# Side-chain chemistry at a minibinder interface with THEM4

A phenylalanine on a β-strand, with a glycine-rich turn just beyond it, marks the site considered here on acyl-coenzyme A thioesterase THEM4 from Clostridia. The binder is a 66-residue miniprotein that meets this site with two helices. All structures are computed, and every stated effect on binding comes from a calculated interface score rather than a measurement.

Target sequence: MRRMESDNCFVCGSLNPIGLHLDITEGEGWARALWTVEKPYVGYEGMLHGGIMASIMDDLMAHALYYTDLDVVTAHLELDYKVPVHVGERIECEAQVTEFGTGRSIRAQGTIKREGAVAARAKGVMVIVKAPGQEV

Starting binder sequence: GLSKKELEFYEDQLRLNKMFVKKFKAKMKRHEEEGIATPEKREFSEKLLAYFKRNVKDYKEKLAAQ

Modelled complex:
Amino acid sequence: MRRMESDNCFVCGSLNPIGLHLDITEGEGWARALWTVEKPYVGYEGMLHGGIMASIMDDLMAHALYYTDLDVVTAHLELDYKVPVHVGERIECEAQVTEFGTGRSIRAQGTIKREGAVAARAKGVMVIVKAPGQEV
Amino acid sequence: GLSKKELEFYEDQLRLNKMFVKKFKAKMKRHEEEGIATPEKREFSEKLLAYFKRNVKDYKEKLAAQ
Repeated sequence: MRRMESDNCFVCGSLNPIGLHLDITEGEGWARALWTVEKPYVGYEGMLHGGIMASIMDDLMAHALYYTDLDVVTAHLELDYKVPVHVGERIECEAQVTEFGTGRSIRAQGTIKREGAVAARAKGVMVIVKAPGQEV
Repeated sequence: GLSKKELEFYEDQLRLNKMFVKKFKAKMKRHEEEGIATPEKREFSEKLLAYFKRNVKDYKEKLAAQ
């Protein structure tokens, strides 16, 4: 079964002409990506925009459920920014499922690290909206 | 008691979660038979299966409480 996904996703879509094109590695309940920060994605001069970090965390949390074939949408996303990230820096991005909540909710967390130090932490809540293969 | 819309919602959710229980049980069995079940896959699949089973129980209780 396939999750809802677009080749035009800003984070991982191969066809998005302004996207990050992250190469995401998935496992059971986790996802990772490495990325060298590029100039077009700055907020304050020379610094990676915090909104871009948020989009990376959001997409990785969804990818953590890739092999379940569940379709999810983000209901809540929080980020704590610890240190700035600059153009040309290589960042290690990770997300993992932490808890299966009540109803249709699934909780996840993530980190963005540079040189082994945490630059941002994320927490998210995803909601199951449609299970692939529900057709009878 | 529950409204008509609430009853329909809980009944649909019960049906959906029962289907997920069957689906993930079958997936886990297939992975064992195909020799691709890893400790990581078993652990995560067991968590998912437990999650859907808990939802089945919860929705049954909500439907029974009217």

In the starting model, the binder's second helix sets Phe44, Lys47, Leu48 and Tyr51 against target Phe100, while its Tyr51, Arg54 and Asn55 hydrogen-bond to the target backbone from Phe100 to Ser105. On the first helix, Phe20 rests on target Leu70 and Lys27 bonds to the backbone of target Tyr67. Each trial mutates the baseline, the best design so far, and only a superior variant replaces it.

## The periphery of the first helix

Trial 1 introduces R15A, and the modelled interaction gets stronger. Neither arginine nor alanine holds a persistent contact with the target here, so the contacts do not explain the gain, although alanine's preference for helices may contribute. R15A enters the baseline.

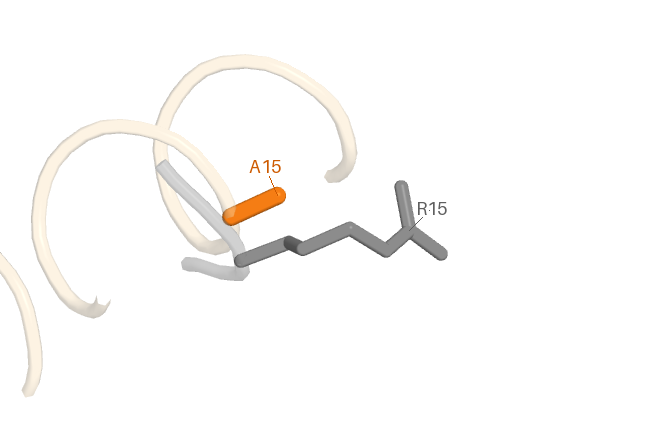
R15A, with the old side chain in gray and the new one in orange; target residues, blue in close-ups, are too distant to be drawn here. The close-ups each come from a single predicted structure, whose polar contacts are dashed; the text goes by what most predictions agree on, which may be fewer bonds.

## The face of the second helix

In trial 2, E40R is inferior by the score. Binder Glu40 lies against target Glu28 and hydrogen-bonds to target Trp30, whereas arginine only grazes that tryptophan. Elsewhere, binder Lys27 gains a salt bridge to target Asp69 and the second helix reaches target Tyr67, but binder Phe52 leaves target Ile128. The longer side chain may fit this edge of the site poorly.

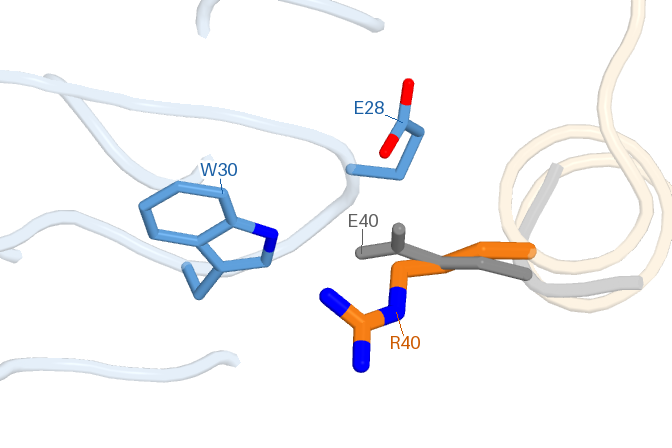
E40R beside target Glu28 and Trp30.

Trial 3 combines Y51H and N55R, and the modelled interaction becomes much weaker. In the baseline, Tyr51 lies against target Phe100 and Ile128 and bonds to the backbone of target Gly103 and Ser105; binder Asn55 also bonds to that glycine. The variant cannot be placed reliably. Histidine may be too short to replace tyrosine, but the two mutations' effects cannot be separated.

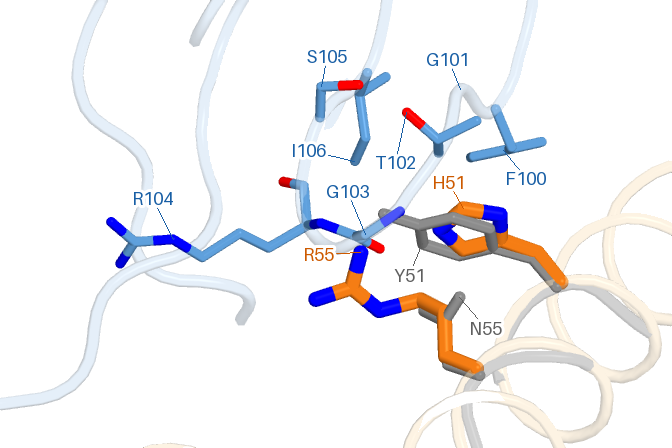
Y51H and N55R, overlaid on the baseline pose, with target residues Phe100 through Ile106.

With K47R in trial 4, the score is essentially unchanged, and Lys47 stays. Both side chains lean on target Phe100, probably because each offers the ring a similar run of methylene groups.

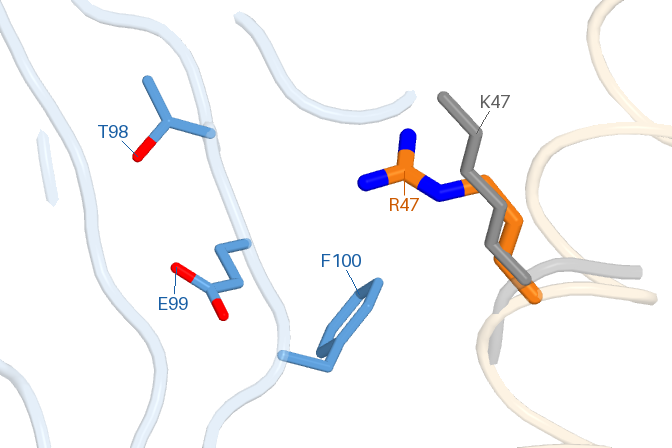
K47R near target Thr98, Glu99 and Phe100.

## Contacts around target Leu70 and Phe100

Trial 5 pairs Q13H with F20Y on the first helix and scores about level with the baseline, so neither is kept. Tyr20 preserves the ring contact with target Leu70. His13 exchanges glutamine's packing against target Arg104 for glancing contacts with target Arg104, Ile128 and Gln134. Binder Tyr51 gains a bond to the backbone of that arginine, without evident net benefit.

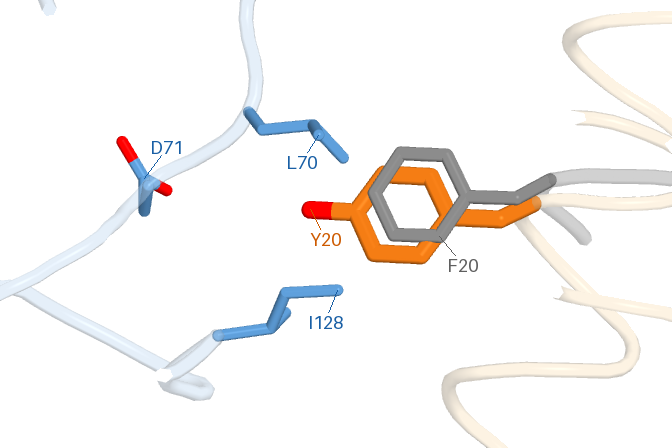
F20Y with target Leu70, Asp71 and Ile128.

In trial 6, K47A with Y51I is far inferior by the score. Both original side chains touch target Phe100, and the variant has no dependable binding geometry. Alanine offers less surface and isoleucine lacks tyrosine's ring and hydroxyl, so either could contribute.

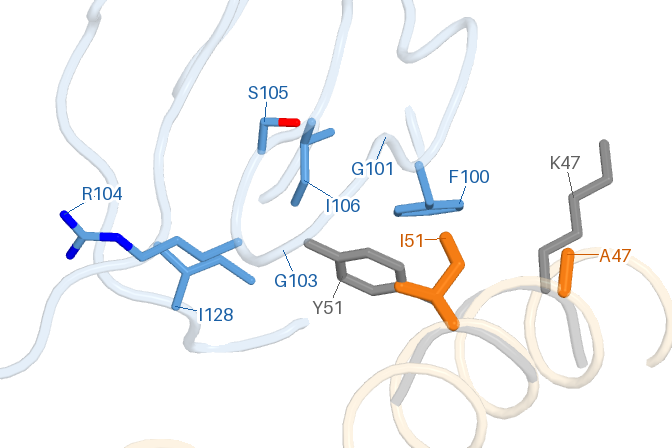
Y51I and K47A, superimposed on the baseline pose, near target Phe100, Gly103, Ser105 and Ile128.

## The edge at target Glu28 and the adjoining aromatic contacts

Trial 7 makes E40Y, which greatly weakens the modelled interaction. Glutamate contacts target Glu28 and Trp30, but with tyrosine the binder's position becomes uncertain. Together with E40R, this suggests that large side chains are hard to accommodate here.

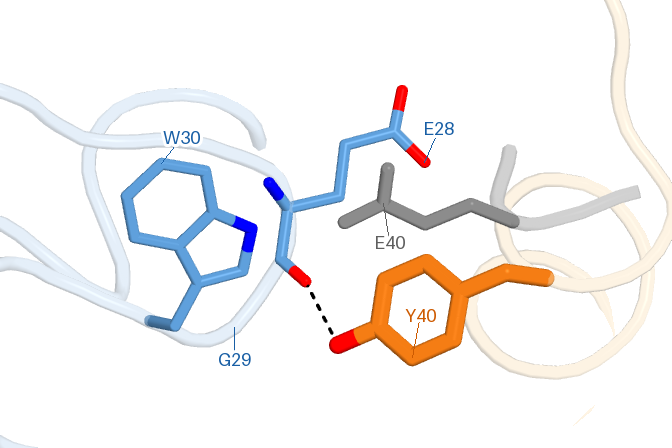
E40Y beside target Glu28, Gly29 and Trp30.

K41A, in trial 8, leaves the score about where it was and is not retained. Alanine touches target Glu28 as lysine does, although binder Glu40 stops packing against that residue. The lysine's charge apparently adds little, despite the nearby acid.

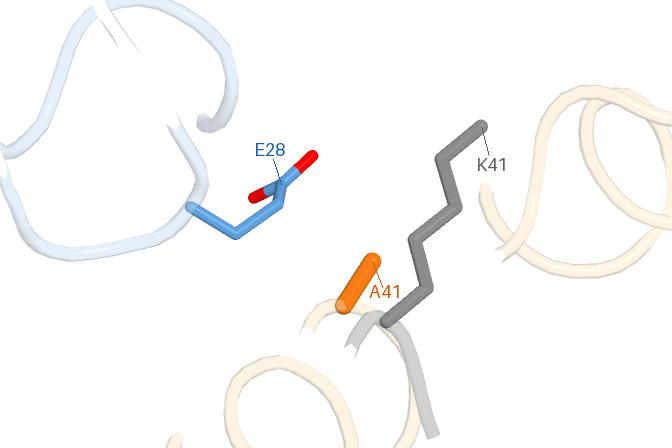
K41A next to target Glu28.

Trial 9 joins F20R to Y51L, and the result is far inferior by the score. The mutations remove the rings that meet target Leu70 and Phe100, respectively, and no trustworthy arrangement emerges. Arginine may suit a hydrophobic neighbor poorly, and the leucine side chain cannot form hydrogen bonds, but neither effect is isolated.

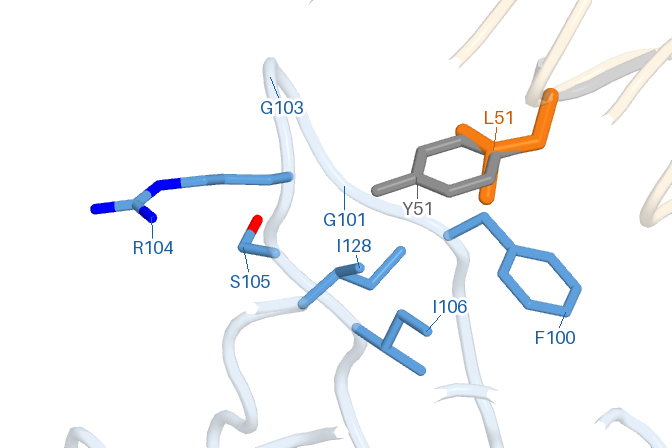
Y51L, placed on the baseline pose, with target Phe100, Gly103, Ser105 and Ile128.

In trial 10, E40Q and F44H make the modelled interaction much weaker. Binder Phe44 ordinarily covers target Glu28, Gly29 and Phe100, one helical turn from the bond between binder Glu40 and target Trp30. The variant's placement is unresolved. A smaller, more polar ring may cover this patch badly, though glutamine could share responsibility.

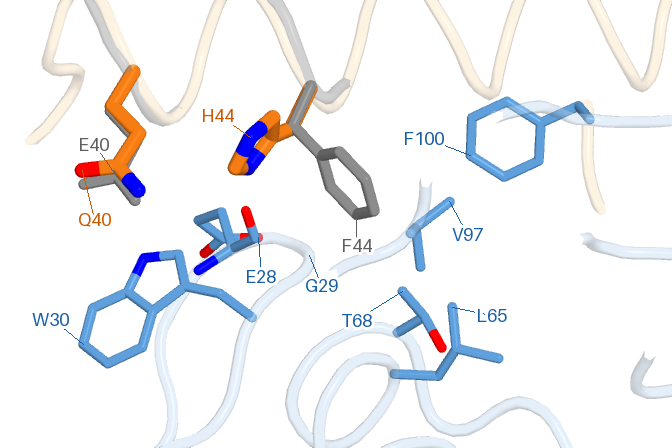
F44H and E40Q, overlaid on the baseline pose, among target Glu28, Gly29, Trp30, Val97 and Phe100.

The K5E and K41I pair of trial 11 is far inferior by the score. Binder Lys5 has no lasting target contact, Lys41 touches target Glu28, and the variant cannot be positioned with confidence. Because K41A is tolerated, losing that lysine is an unlikely explanation. Isoleucine's β-branching or the charge reversal at position 5 might matter, but the contacts leave the cause open.

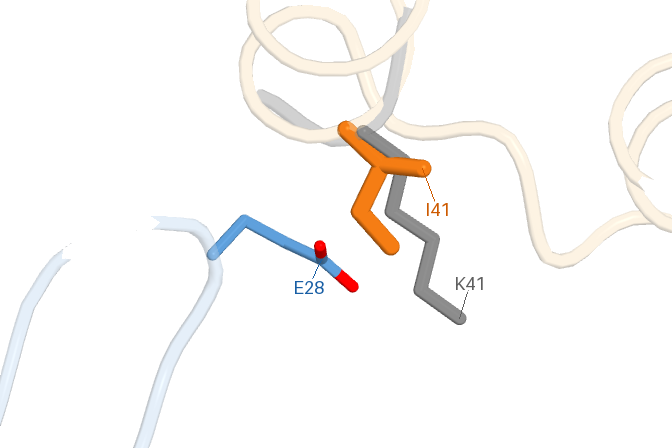
K41I, superimposed on the baseline pose, beside target Glu28.

## The surface from target Tyr67 to Leu70

Trial 12 introduces F20Y and F24R, and the modelled interaction gets much stronger. Tyr20 keeps the contact with target Leu70. Where Phe24 rests on target Thr68, Arg24 instead bonds to the backbone of target Tyr67 and forms a salt bridge with target Asp69. Binder Lys27 also pairs with that aspartate, while binder Phe44 gains target Tyr67 and binder Phe52 loses target Ile128.

A cationic hydrogen-bond donor plausibly suits this acidic stretch better than a phenyl ring. However, neither mutation is tested alone, so the gain belongs to the pair, and both enter the baseline.

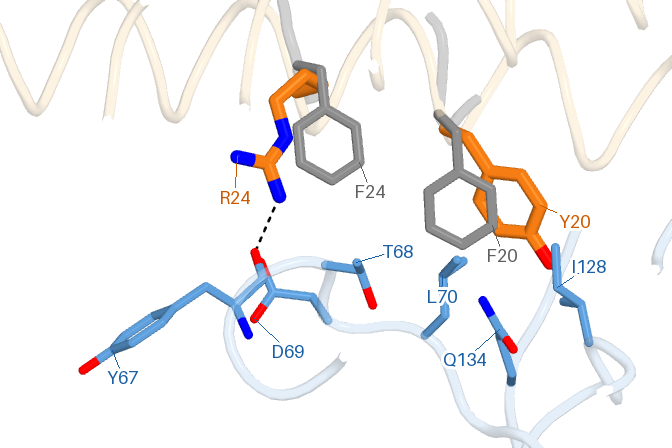
F24R and F20Y with target Tyr67, Thr68, Asp69 and Leu70.

In trial 13, L48N with Y51I is far inferior to this baseline by the score. Binder Leu48 spans target Thr68 and Phe100, and binder Tyr51 spans target Phe100 and Ile128. No reliable complex is predicted for the variant. A polar amide in place of leucine, combined with loss of the tyrosine ring, probably disrupts the nonpolar cover over the target's phenylalanine.

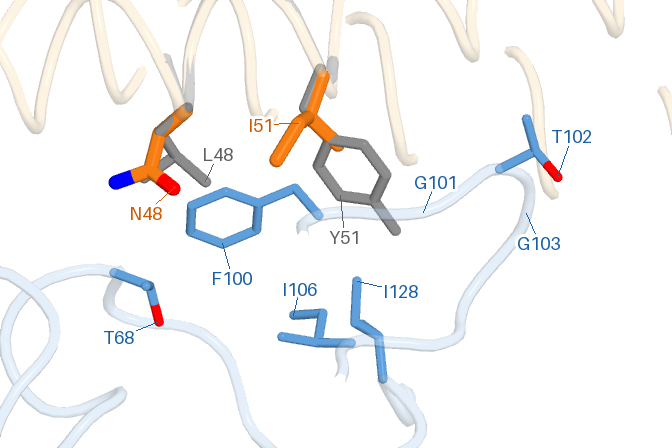
Y51I and L48N, placed on the baseline pose, near target Thr68, Phe100, Gly103 and Ile128.

## The segment from target Ile128 to Val136

Trial 14 combines Q13H and F52L and is superior by the score. Gln13 lies against target Arg104, whereas His13 settles on target Ile128 and Val129. Leu52 only brushes target Leu70 and Ile128, replacing phenylalanine's firmer contact with the former. Binder Asp12 reaches target Lys130, binder Arg24 pairs with target Glu28, and binder Phe44 gains target Val97.

Binder Glu40 loses its contacts with target Glu28 and Trp30, so these appear dispensable here. Since Q13H also occurs in the neutral trial 5, the benefit may depend on Leu52 or on the altered background. Both mutations are carried forward.

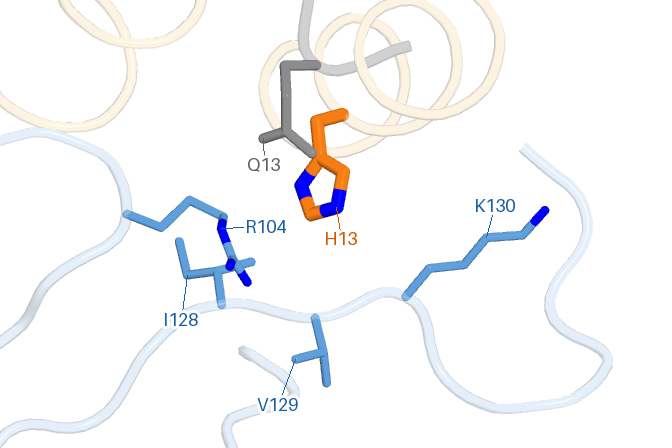
Q13H with target Arg104, Ile128, Val129 and Lys130.

With L16F and F44L in trial 15, the modelled interaction weakens sharply. Phe44 contacts target Glu28, Gly29, Thr68, Val97 and Phe100, of which leucine retains only Glu28. Phe16 keeps target Lys130 and trades target Val136 for Ile128 and Val129. Binder Tyr20 gains hydrogen bonds, but binder Arg24 loses its salt bridge to target Glu28. The new first-helix contacts may fail to offset the lost central packing, although neither mutation is isolated.

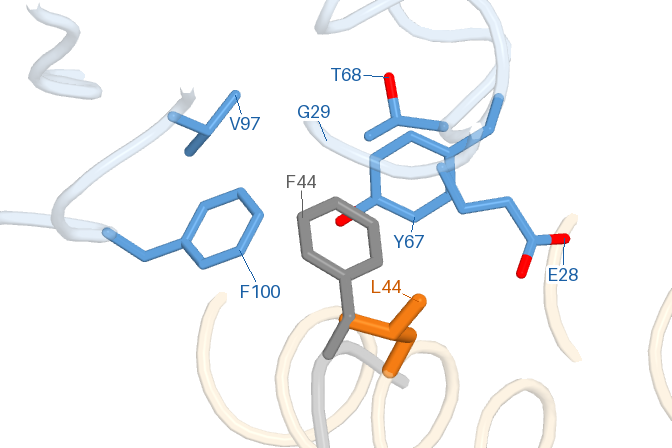
F44L among target Glu28, Gly29, Thr68, Val97 and Phe100.

## The turn around target Gly103

Trial 16 makes Y51N alone, and it is far inferior by the score. Tyr51 now lies against target Phe100, Ile106 and Ile128 and bonds to the backbone of target Arg104 and Ser105. Asparagine keeps only the phenylalanine contact, and binder Asn55 replaces Arg54 in bonding to target Gly103. This single mutation suggests that polarity is insufficient at position 51: tyrosine supplies both a packing surface and the reach to bring a hydroxyl to the backbone.

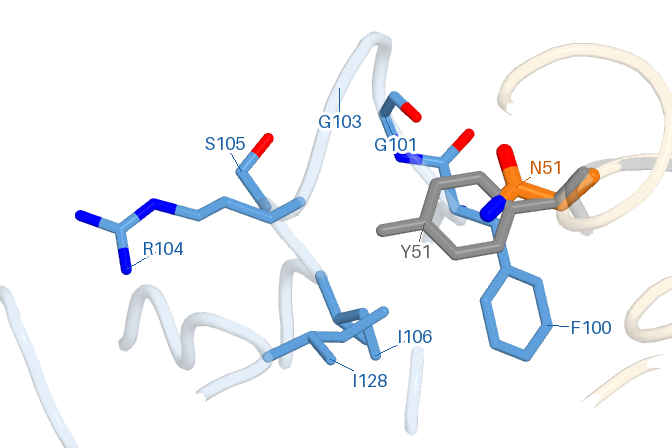
Y51N with target Phe100, Arg104, Ser105, Ile106 and Ile128.

In trial 17, F9Q and N55Y leave the modelled interaction much weaker. Binder Phe9 rests on target Arg104, while glutamine finds no stable partner. Tyr55 packs against target Gly103 and Arg104, where asparagine makes little contact, but binder Arg54 loses its hold on target Thr102 and Gly103. Either removal of the ring at position 9 or crowding of the turn could account for the decline.

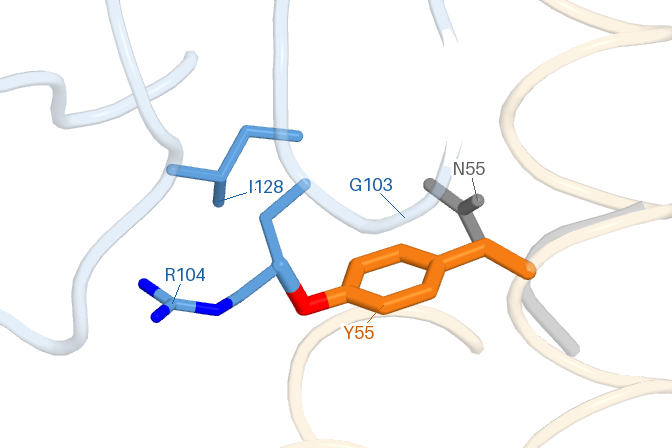
N55Y near target Gly103, Arg104 and Ile128.

## The interface as a whole

The best design is the variant from trial 14, which carries Q13H, R15A, F20Y, F24R and F52L and is far superior to the start by the score.

Its sequence is: GLSKKELEFYEDHLALNKMYVKKRKAKMKRHEEEGIATPEKREFSEKLLAYLKRNVKDYKEKLAAQ

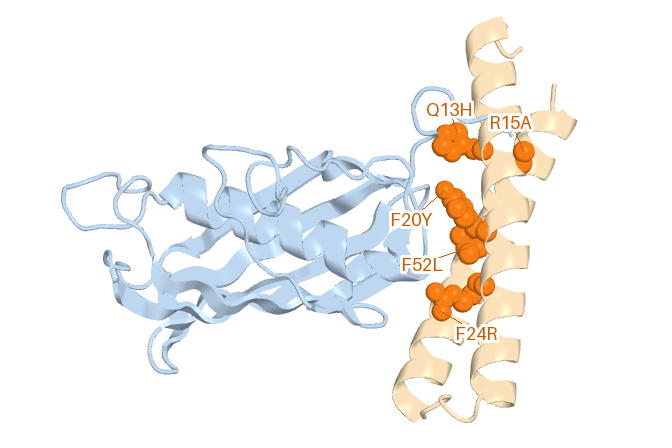
The final complex, with the target in pale blue, the binder in pale orange and side chains that differ from the start as orange spheres.

The predictions favor a binder that surrounds target Phe100 with an aromatic ring at position 44, leucine at 48, tyrosine at 51 and either lysine or arginine at 47. Tyr51 has the firmest support, since every variant lacking it scores far lower; the evidence for Phe44 and Leu48 comes from paired mutations. Binder Arg54 adds hydrogen bonds to the backbone of the adjoining target turn.

On the first helix, the favored arrangement has an aromatic residue at 20 against target Leu70, and arginine at 24 near the target's acidic Glu28 and Asp69 and the backbone of its Tyr67. Binder Phe9 covers target Arg104, while binder Asp12, His13, Ala15 and Leu16 line the target segment from Ile128 to Val136, with the aspartate pairing with target Lys130.

The predictions disfavor large residues at binder position 40, shorter replacements for Tyr51, and combinations that strip nonpolar surface from around target Phe100, even when new contacts appear elsewhere.